# Nanobody contacts with a Faecalibacillus alpha-glucosidase C-terminal domain-containing protein

The starting design is a 113-residue nanobody whose three binding loops (CDRs) rest on a largely β-strand surface of an alpha-glucosidase C-terminal domain-containing protein from Faecalibacillus. All structures and binding effects described here come from computation, not experiment.

Target sequence, possibly a single domain of the protein: MTLGKYELIMKDDENIYAYKRLYKDEEMIVYCNFSNQEVSYDASILKNEKILIQNYEKHQKGTLKPYESIVFYQKSRA

Starting nanobody: QVQLQESGGGLVQAGGSLRLSCAASGNPDLIGLLGWYRQAPGKEREFVAAITYNGRTKYADSVKGRFTISRDNAKNTVYLQMNSLKPEDTAVYYCASLFGLYWGQGTQVTVSS

Folding the sequences together gives this model.
Amino acid sequence: MTLGKYELIMKDDENIYAYKRLYKDEEMIVYCNFSNQEVSYDASILKNEKILIQNYEKHQKGTLKPYESIVFYQKSRA
Amino acid sequence: QVQLQESGGGLVQAGGSLRLSCAASGNPDLIGLLGWYRQAPGKEREFVAAITYNGRTKYADSVKGRFTISRDNAKNTVYLQMNSLKPEDTAVYYCASLFGLYWGQGTQVTVSS
Repeated sequence: MTLGKYELIMKDDENIYAYKRLYKDEEMIVYCNFSNQEVSYDASILKNEKILIQNYEKHQKGTLKPYESIVFYQKSRA
Repeated sequence: QVQLQESGGGLVQAGGSLRLSCAASGNPDLIGLLGWYRQAPGKEREFVAAITYNGRTKYADSVKGRFTISRDNAKNTVYLQMNSLKPEDTAVYYCASLFGLYWGQGTQVTVSS
């Protein structure tokens, strides 16, 4: 049951809080930029993602605007 | 989706304290980051504090040392303990998830001098 909890990613980044939630063969991936500056994230874990919800009108993959939050959905690798 | 319900607002004298609560319900995947914003009359909504599921916090400079955010993950509830209140803290306080993907209805805090 611990696999249904928040799995942190990018734990060493001072500006980004990010996590995954796993459901069988699906996953949600959340990125939040805690800073007032544009920051980059490693998008390589996003293979066949779709955006579920975001607080900006558009998202540029690999980049988070100030205080941007975005939620991705994709099929799990496992 | 997510529903956020604030409580605990009211009228308090300067120097006093209040504790706000925000109960979150709905999709648990979307409450990994919860926080508080506030909006005073004639001003833009401003960030106050945020807390992650694992307890990492961020505060606006104007409230550091006076406000404390905490959460009870078993109840999906976030709290804002507001101490040493000033008239400048008067505002409607809004609970938000994921930096504003979802918002509560707001609770009024009024600090009299």

Numbering runs sequentially along each chain rather than following an antibody scheme. In CDR1, D29 forms a salt bridge with target R21, and L33 lies against target C32 and F34. CDR2 covers target Y6, L8, Y17 and F34. In CDR3, F99 meets target C32, F34 and Y67, while L101 rests on target I53, Q54, N55 and S69. Each variant mutates the best nanobody so far and is compared with it.

## 1. F99Y

The CDR3 mutation F99Y ranks worse. Tyrosine keeps the packing against target C32, F34 and Y67 and the backbone hydrogen bond to target N55, and also touches target N33. No contact is lost, but the added hydroxyl may be costly to accommodate in this largely nonpolar site.

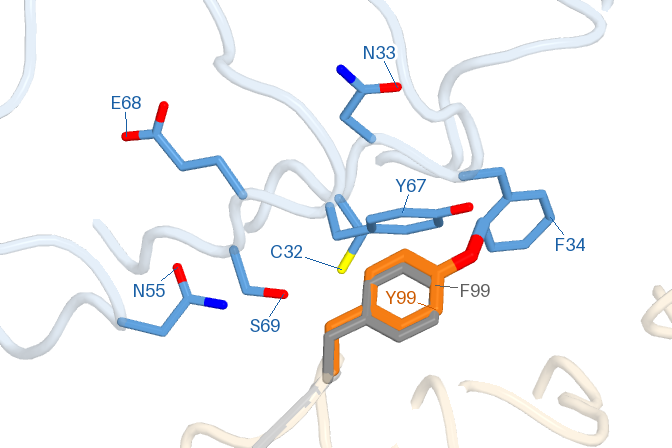
F99Y near target C32, F34 and Y67, with the old side chain gray, the new one orange and target residues blue. In every panel, a dashed line is a polar contact in that particular model; the discussion ignores those that don't recur across predictions.

## 2. N54E and L101I

Together, N54E and L101I are predicted to be beneficial. In CDR2, glutamate retains asparagine's contact with target L8 and reaches target Y6, packing and hydrogen-bonding there, while the backbones of binder P28 and G32 lose their bonds to that tyrosine. I101 covers the same target residues as leucine did. Neither mutation can be credited alone, and both are carried forward.

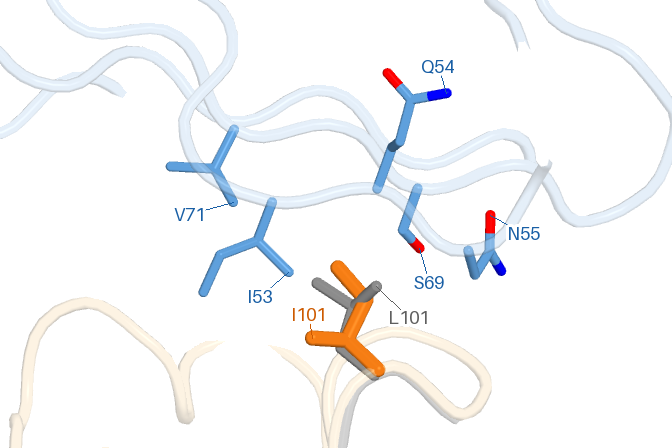
L101I beside target I53, Q54, N55 and S69.

## 3. T52V and K58R

The CDR2 pair T52V and K58R is expected to hurt. Valine, like threonine, packs against target Y17 and F34, though it lacks the hydroxyl. Arginine bonds to the backbone of target E14 and F34 but gives up lysine's contact with target Y67. Either change could be responsible.

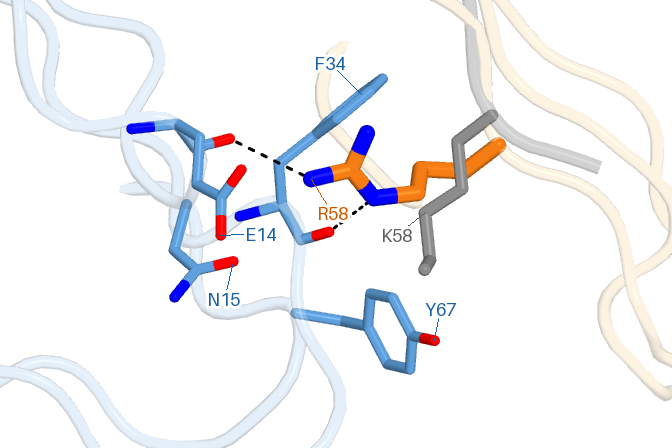
K58R near target E14, F34 and Y67.

## 4. G32S

G32S, in CDR1, ranks better and joins the best design so far. Glycine only grazes target Y17 and Y19, whereas serine packs against both, probably filling space beside their rings. Binder E54 also gains packing and a hydrogen bond with target Y17.

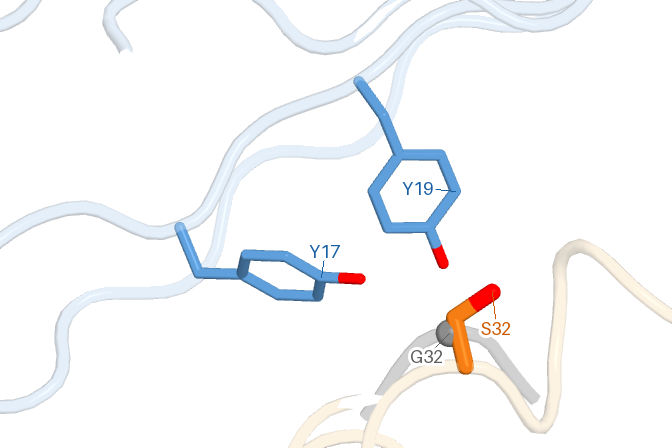
G32S beside target Y17 and Y19.

## 5. K58R and L98I

Combining K58R with L98I ranks far worse. R58 again trades target Y67 for backbone bonds to target E14 and F34. In CDR3, I98 keeps its backbone bond to target S69 and adds packing there, but binder L30 moves from target V71 to I53. Branching close to the backbone may crowd position 98, although the mutations are not separated here.

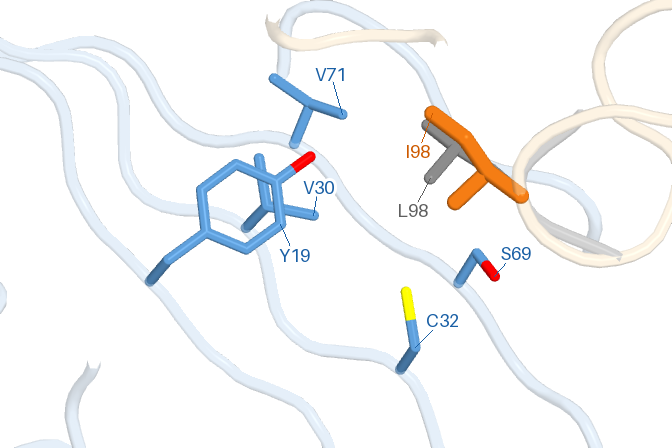
L98I near target V30, S69 and V71.

## 6. D29E and L33H

D29E with L33H is predicted to be strongly deleterious, and the model finds no reliable placement for the nanobody. Glutamate lengthens the side chain that pairs with target R21, while histidine brings a polar ring to the leucine's site on target Y17, C32 and F34. Either could unsettle CDR1.

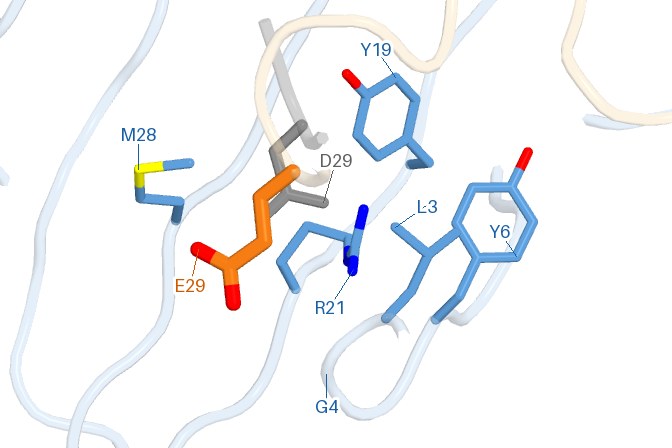
D29E with target Y19, R21 and M28.

## 7. F99I

F99I is expected to hurt considerably. Isoleucine still contacts target C32 and F34 and bonds through its backbone to target N55, but neither it nor binder K58 now reaches target Y67. Hydrophobicity alone seems insufficient here without the shape of the phenyl ring.

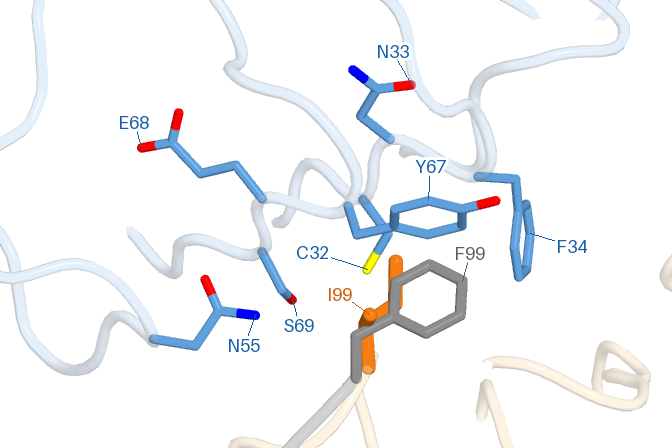
F99I among target C32, F34 and Y67.

## 8. F99Y

In the current background, F99Y ranks far worse. Tyrosine hydrogen-bonds to the backbone of target N33 and keeps target F34 and Y67, but loses target C32. The new bond apparently fails to compensate for a poorer fit.

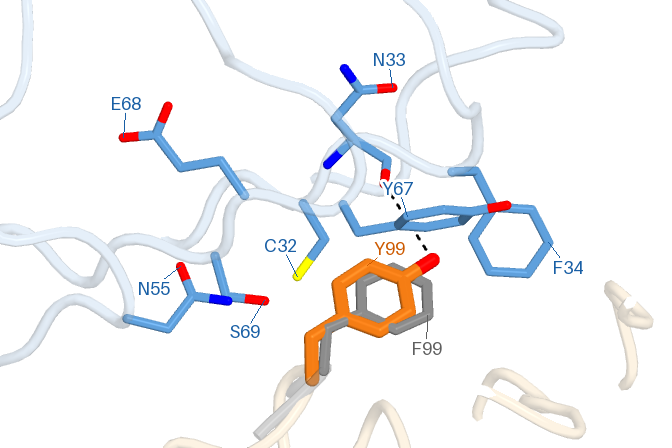
F99Y near target C32, N33, F34 and Y67.

## 9. G100L

The CDR3 mutation G100L is predicted to be neutral and is not retained. Glycine scarcely contacts target N55, and leucine finds no lasting partner. Nearby hydrogen bonds rearrange, but the added bulk itself seems to contribute little.

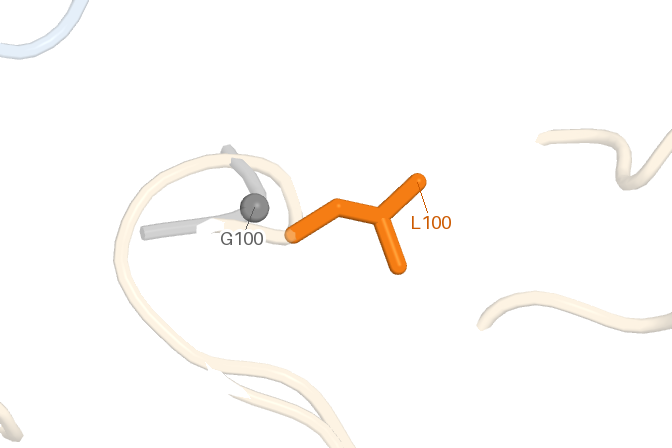
G100L, with no target residue close enough to draw.

## 10. L33P and F99M

With L33P and F99M, the design ranks far worse. Proline preserves contact with target Y17, C32 and F34, and methionine keeps phenylalanine's partners while adding target S69. Binder S32 and E54, however, lose packing on target Y19 and Y17, respectively. Proline may distort CDR1, or flexible methionine may replace a flat ring poorly.

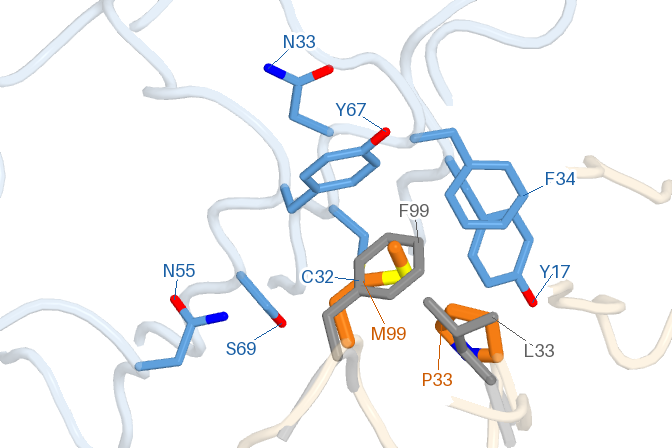
L33P and F99M around target Y17, C32, F34 and Y67.

## 11. L33R and R56N

L33R and R56N are expected to hurt severely, leaving no dependable model of the complex. The first places a charge at the nonpolar contact with target Y17, C32 and F34. The second shortens a CDR2 side chain that bonded to the backbone of target E14 and I16. Their separate costs are unknown.

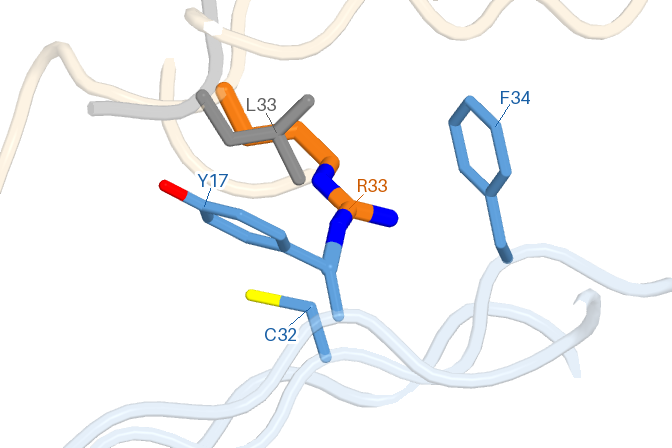
L33R by target Y17, C32 and F34.

## 12. S32D and G100R

The combination of S32D and G100R ranks far worse, and its docking is too uncertain to yield contacts. Aspartate puts a short, charged group where serine packed on target Y17 and Y19, close to the already acidic binder D29. Arginine replaces a CDR3 glycine near target N55. Either could be at fault.

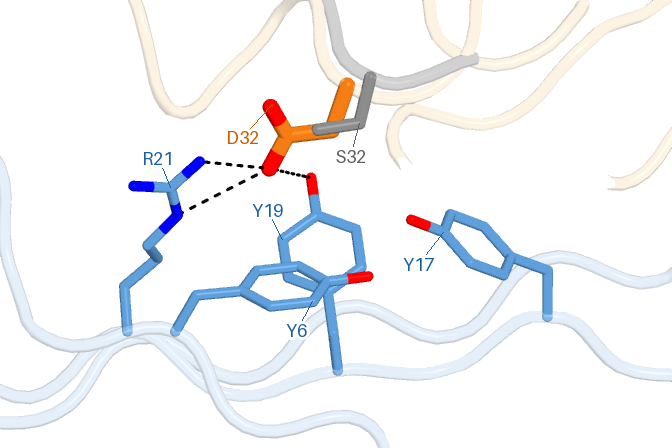
S32D near target Y6, Y17 and Y19.

## 13. E54L

E54L is predicted to be deleterious. Glutamate hydrogen-bonds to target Y6 and Y17 and packs on target L8 and Y17, whereas leucine only brushes L8. A nonpolar side chain with so little to pack against may be poorly suited to a site beside tyrosine hydroxyls.

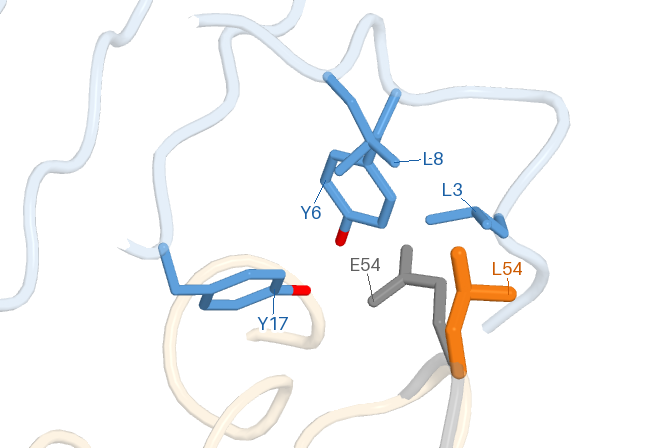
E54L near target Y6, L8 and Y17.

## 14. D29N

D29N ranks worse. Asparagine preserves the backbone bond to target Y19 and the packing on target R21 and M28, but a neutral hydrogen bond replaces the salt bridge to R21. Since the shape hardly changes, the charge probably matters.

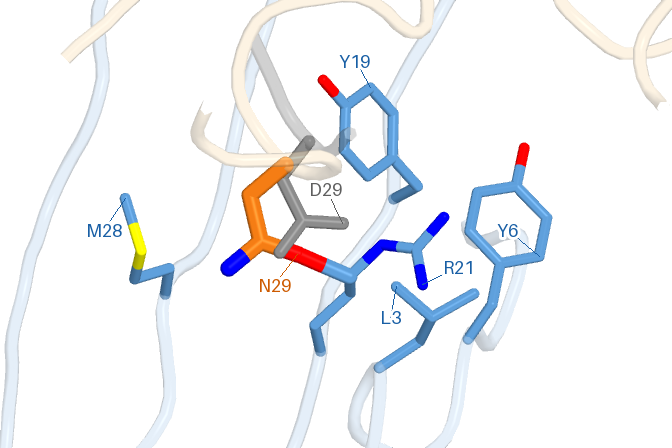
D29N with target Y19, R21 and M28.

## 15. L33I and L98D

A large penalty accompanies L33I and L98D, a pair that ranks far worse. Isoleucine keeps leucine's partners, target Y17, C32 and F34. D98 adds a hydrogen bond to target Y19, yet binder L30 loses target V71 and I101 loses target N55. A carboxylate near target V30 and V71 may be unfavorable, though altered branching at position 33 could also contribute.

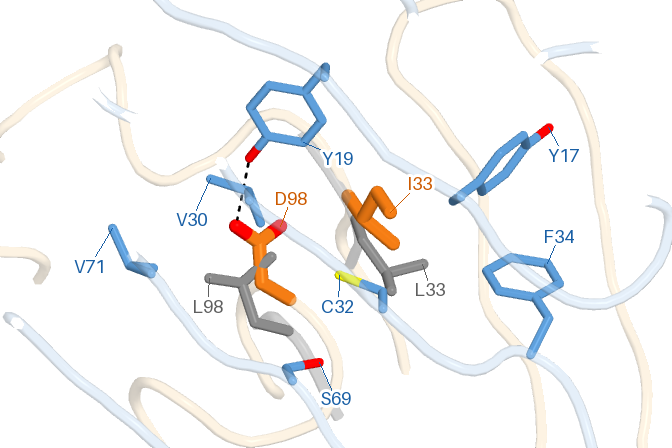
L33I and L98D among target Y17, Y19, V30, C32 and F34.

## 16. N27I and F99I

N27I together with F99I is expected to hurt. The nanobody shifts, and position 99 exchanges its contacts with target C32, F34, N55 and Y67 for packing on target V30. In CDR1, I27 loses asparagine's faint contact with target M28. The contacts do not explain why the penalty is milder than for F99I alone.

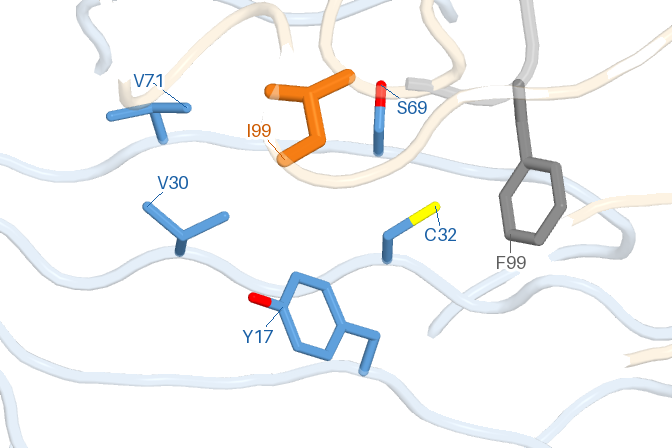
F99I near target V30 and C32, with the old binder laid onto the new pose.

## 17. E54N

Restoring asparagine with E54N is predicted to be neutral, so glutamate stays. N54 packs on target L8 without the hydrogen bonds to target Y6 and Y17. Those bonds therefore appear dispensable, and leucine's penalty at this position more likely reflects its nonpolar character or shape.

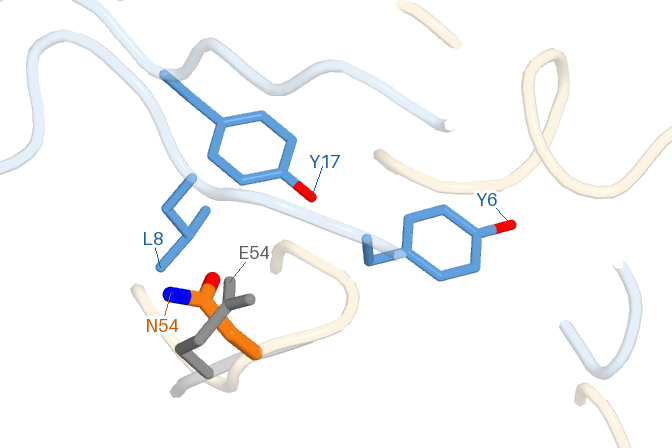
E54N beside target Y6, L8 and Y17.

## 18. S32R and K58R

S32R with K58R is expected to help, and both enter the best design so far. R32 extends serine's packing on target Y17 and Y19 to target Y6, and hydrogen-bonds to Y6 and Y17. Its long chain and polar tip plausibly suit tyrosines, which offer both rings and hydroxyls. R58 bonds to the backbone of target F34 and leaves target Y67, which framework residue F47 now contacts. The gain belongs to the pair.

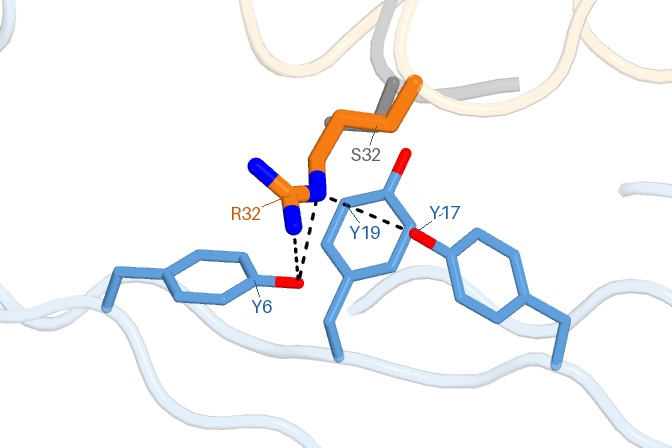
S32R among target Y6, Y17 and Y19.

## 19. R32L and R58K

R32L with R58K ranks about the same, so both arginines remain. Leucine forms no hydrogen bonds but packs on target L3, Y6, Y17 and Y19, while lysine regains target Y67. This suggests that filling the space at position 32 matters more than charge, and that arginine at 58 is not essential.

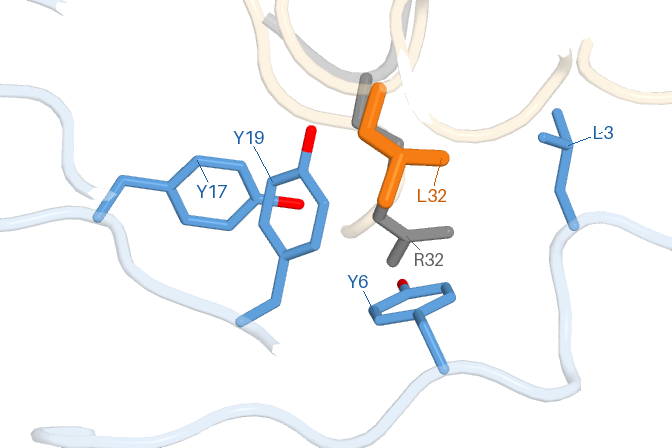
R32L among target L3, Y6, Y17 and Y19.

## The final design and the target's preferences

The best design overall is variant 18, which differs from the start by G32R, N54E, K58R and L101I. It ranks far better than the starting nanobody, and its interface is predicted with confidence.

Final nanobody: QVQLQESGGGLVQAGGSLRLSCAASGNPDLIRLLGWYRQAPGKEREFVAAITYEGRTRYADSVKGRFTISRDNAKNTVYLQMNSLKPEDTAVYYCASLFGIYWGQGTQVTVSS

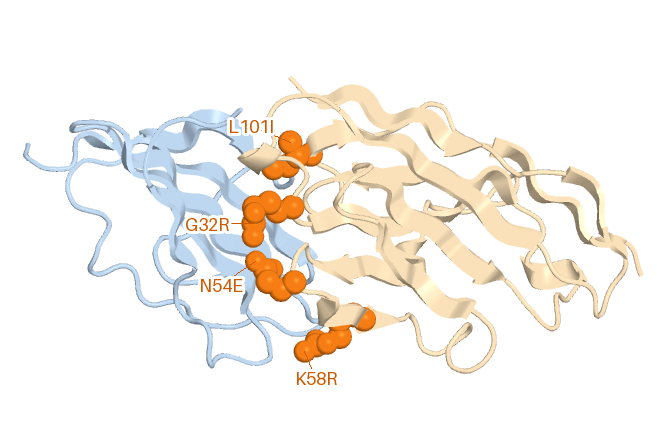
The final complex, with the target pale blue, the binder pale orange and side chains that differ from the start as orange spheres.

The predictions favor a nonpolar core of binder L33 and F99 over target C32 and F34, flanked by target Y17 and Y67. Phenylalanine at 99 outperforms both tyrosine and isoleucine. Every variant altering L33 or L98 ranks far worse, although each carries a second mutation, so retaining both leucines is the cautious choice.

Around this core, the predictions favor aspartate at binder position 29 to pair with target R21, and a sizeable side chain at 32, arginine or leucine, against target Y6, Y17 and Y19. Position 54 accepts polar glutamate or asparagine, and 58 accommodates either lysine or arginine. Binder R56 bonds to the backbone around target E14 and I101 covers target I53, though neither is tested alone.

The changes to avoid are neutralizing D29, placing leucine at 54 and replacing F99. Charges at binder positions 33 and 98, or aspartate at 32, are suspect on the weaker evidence of paired mutations. Added bulk is expected to help where it meets the target's tyrosines, while leucine at position 100 brings no predicted gain.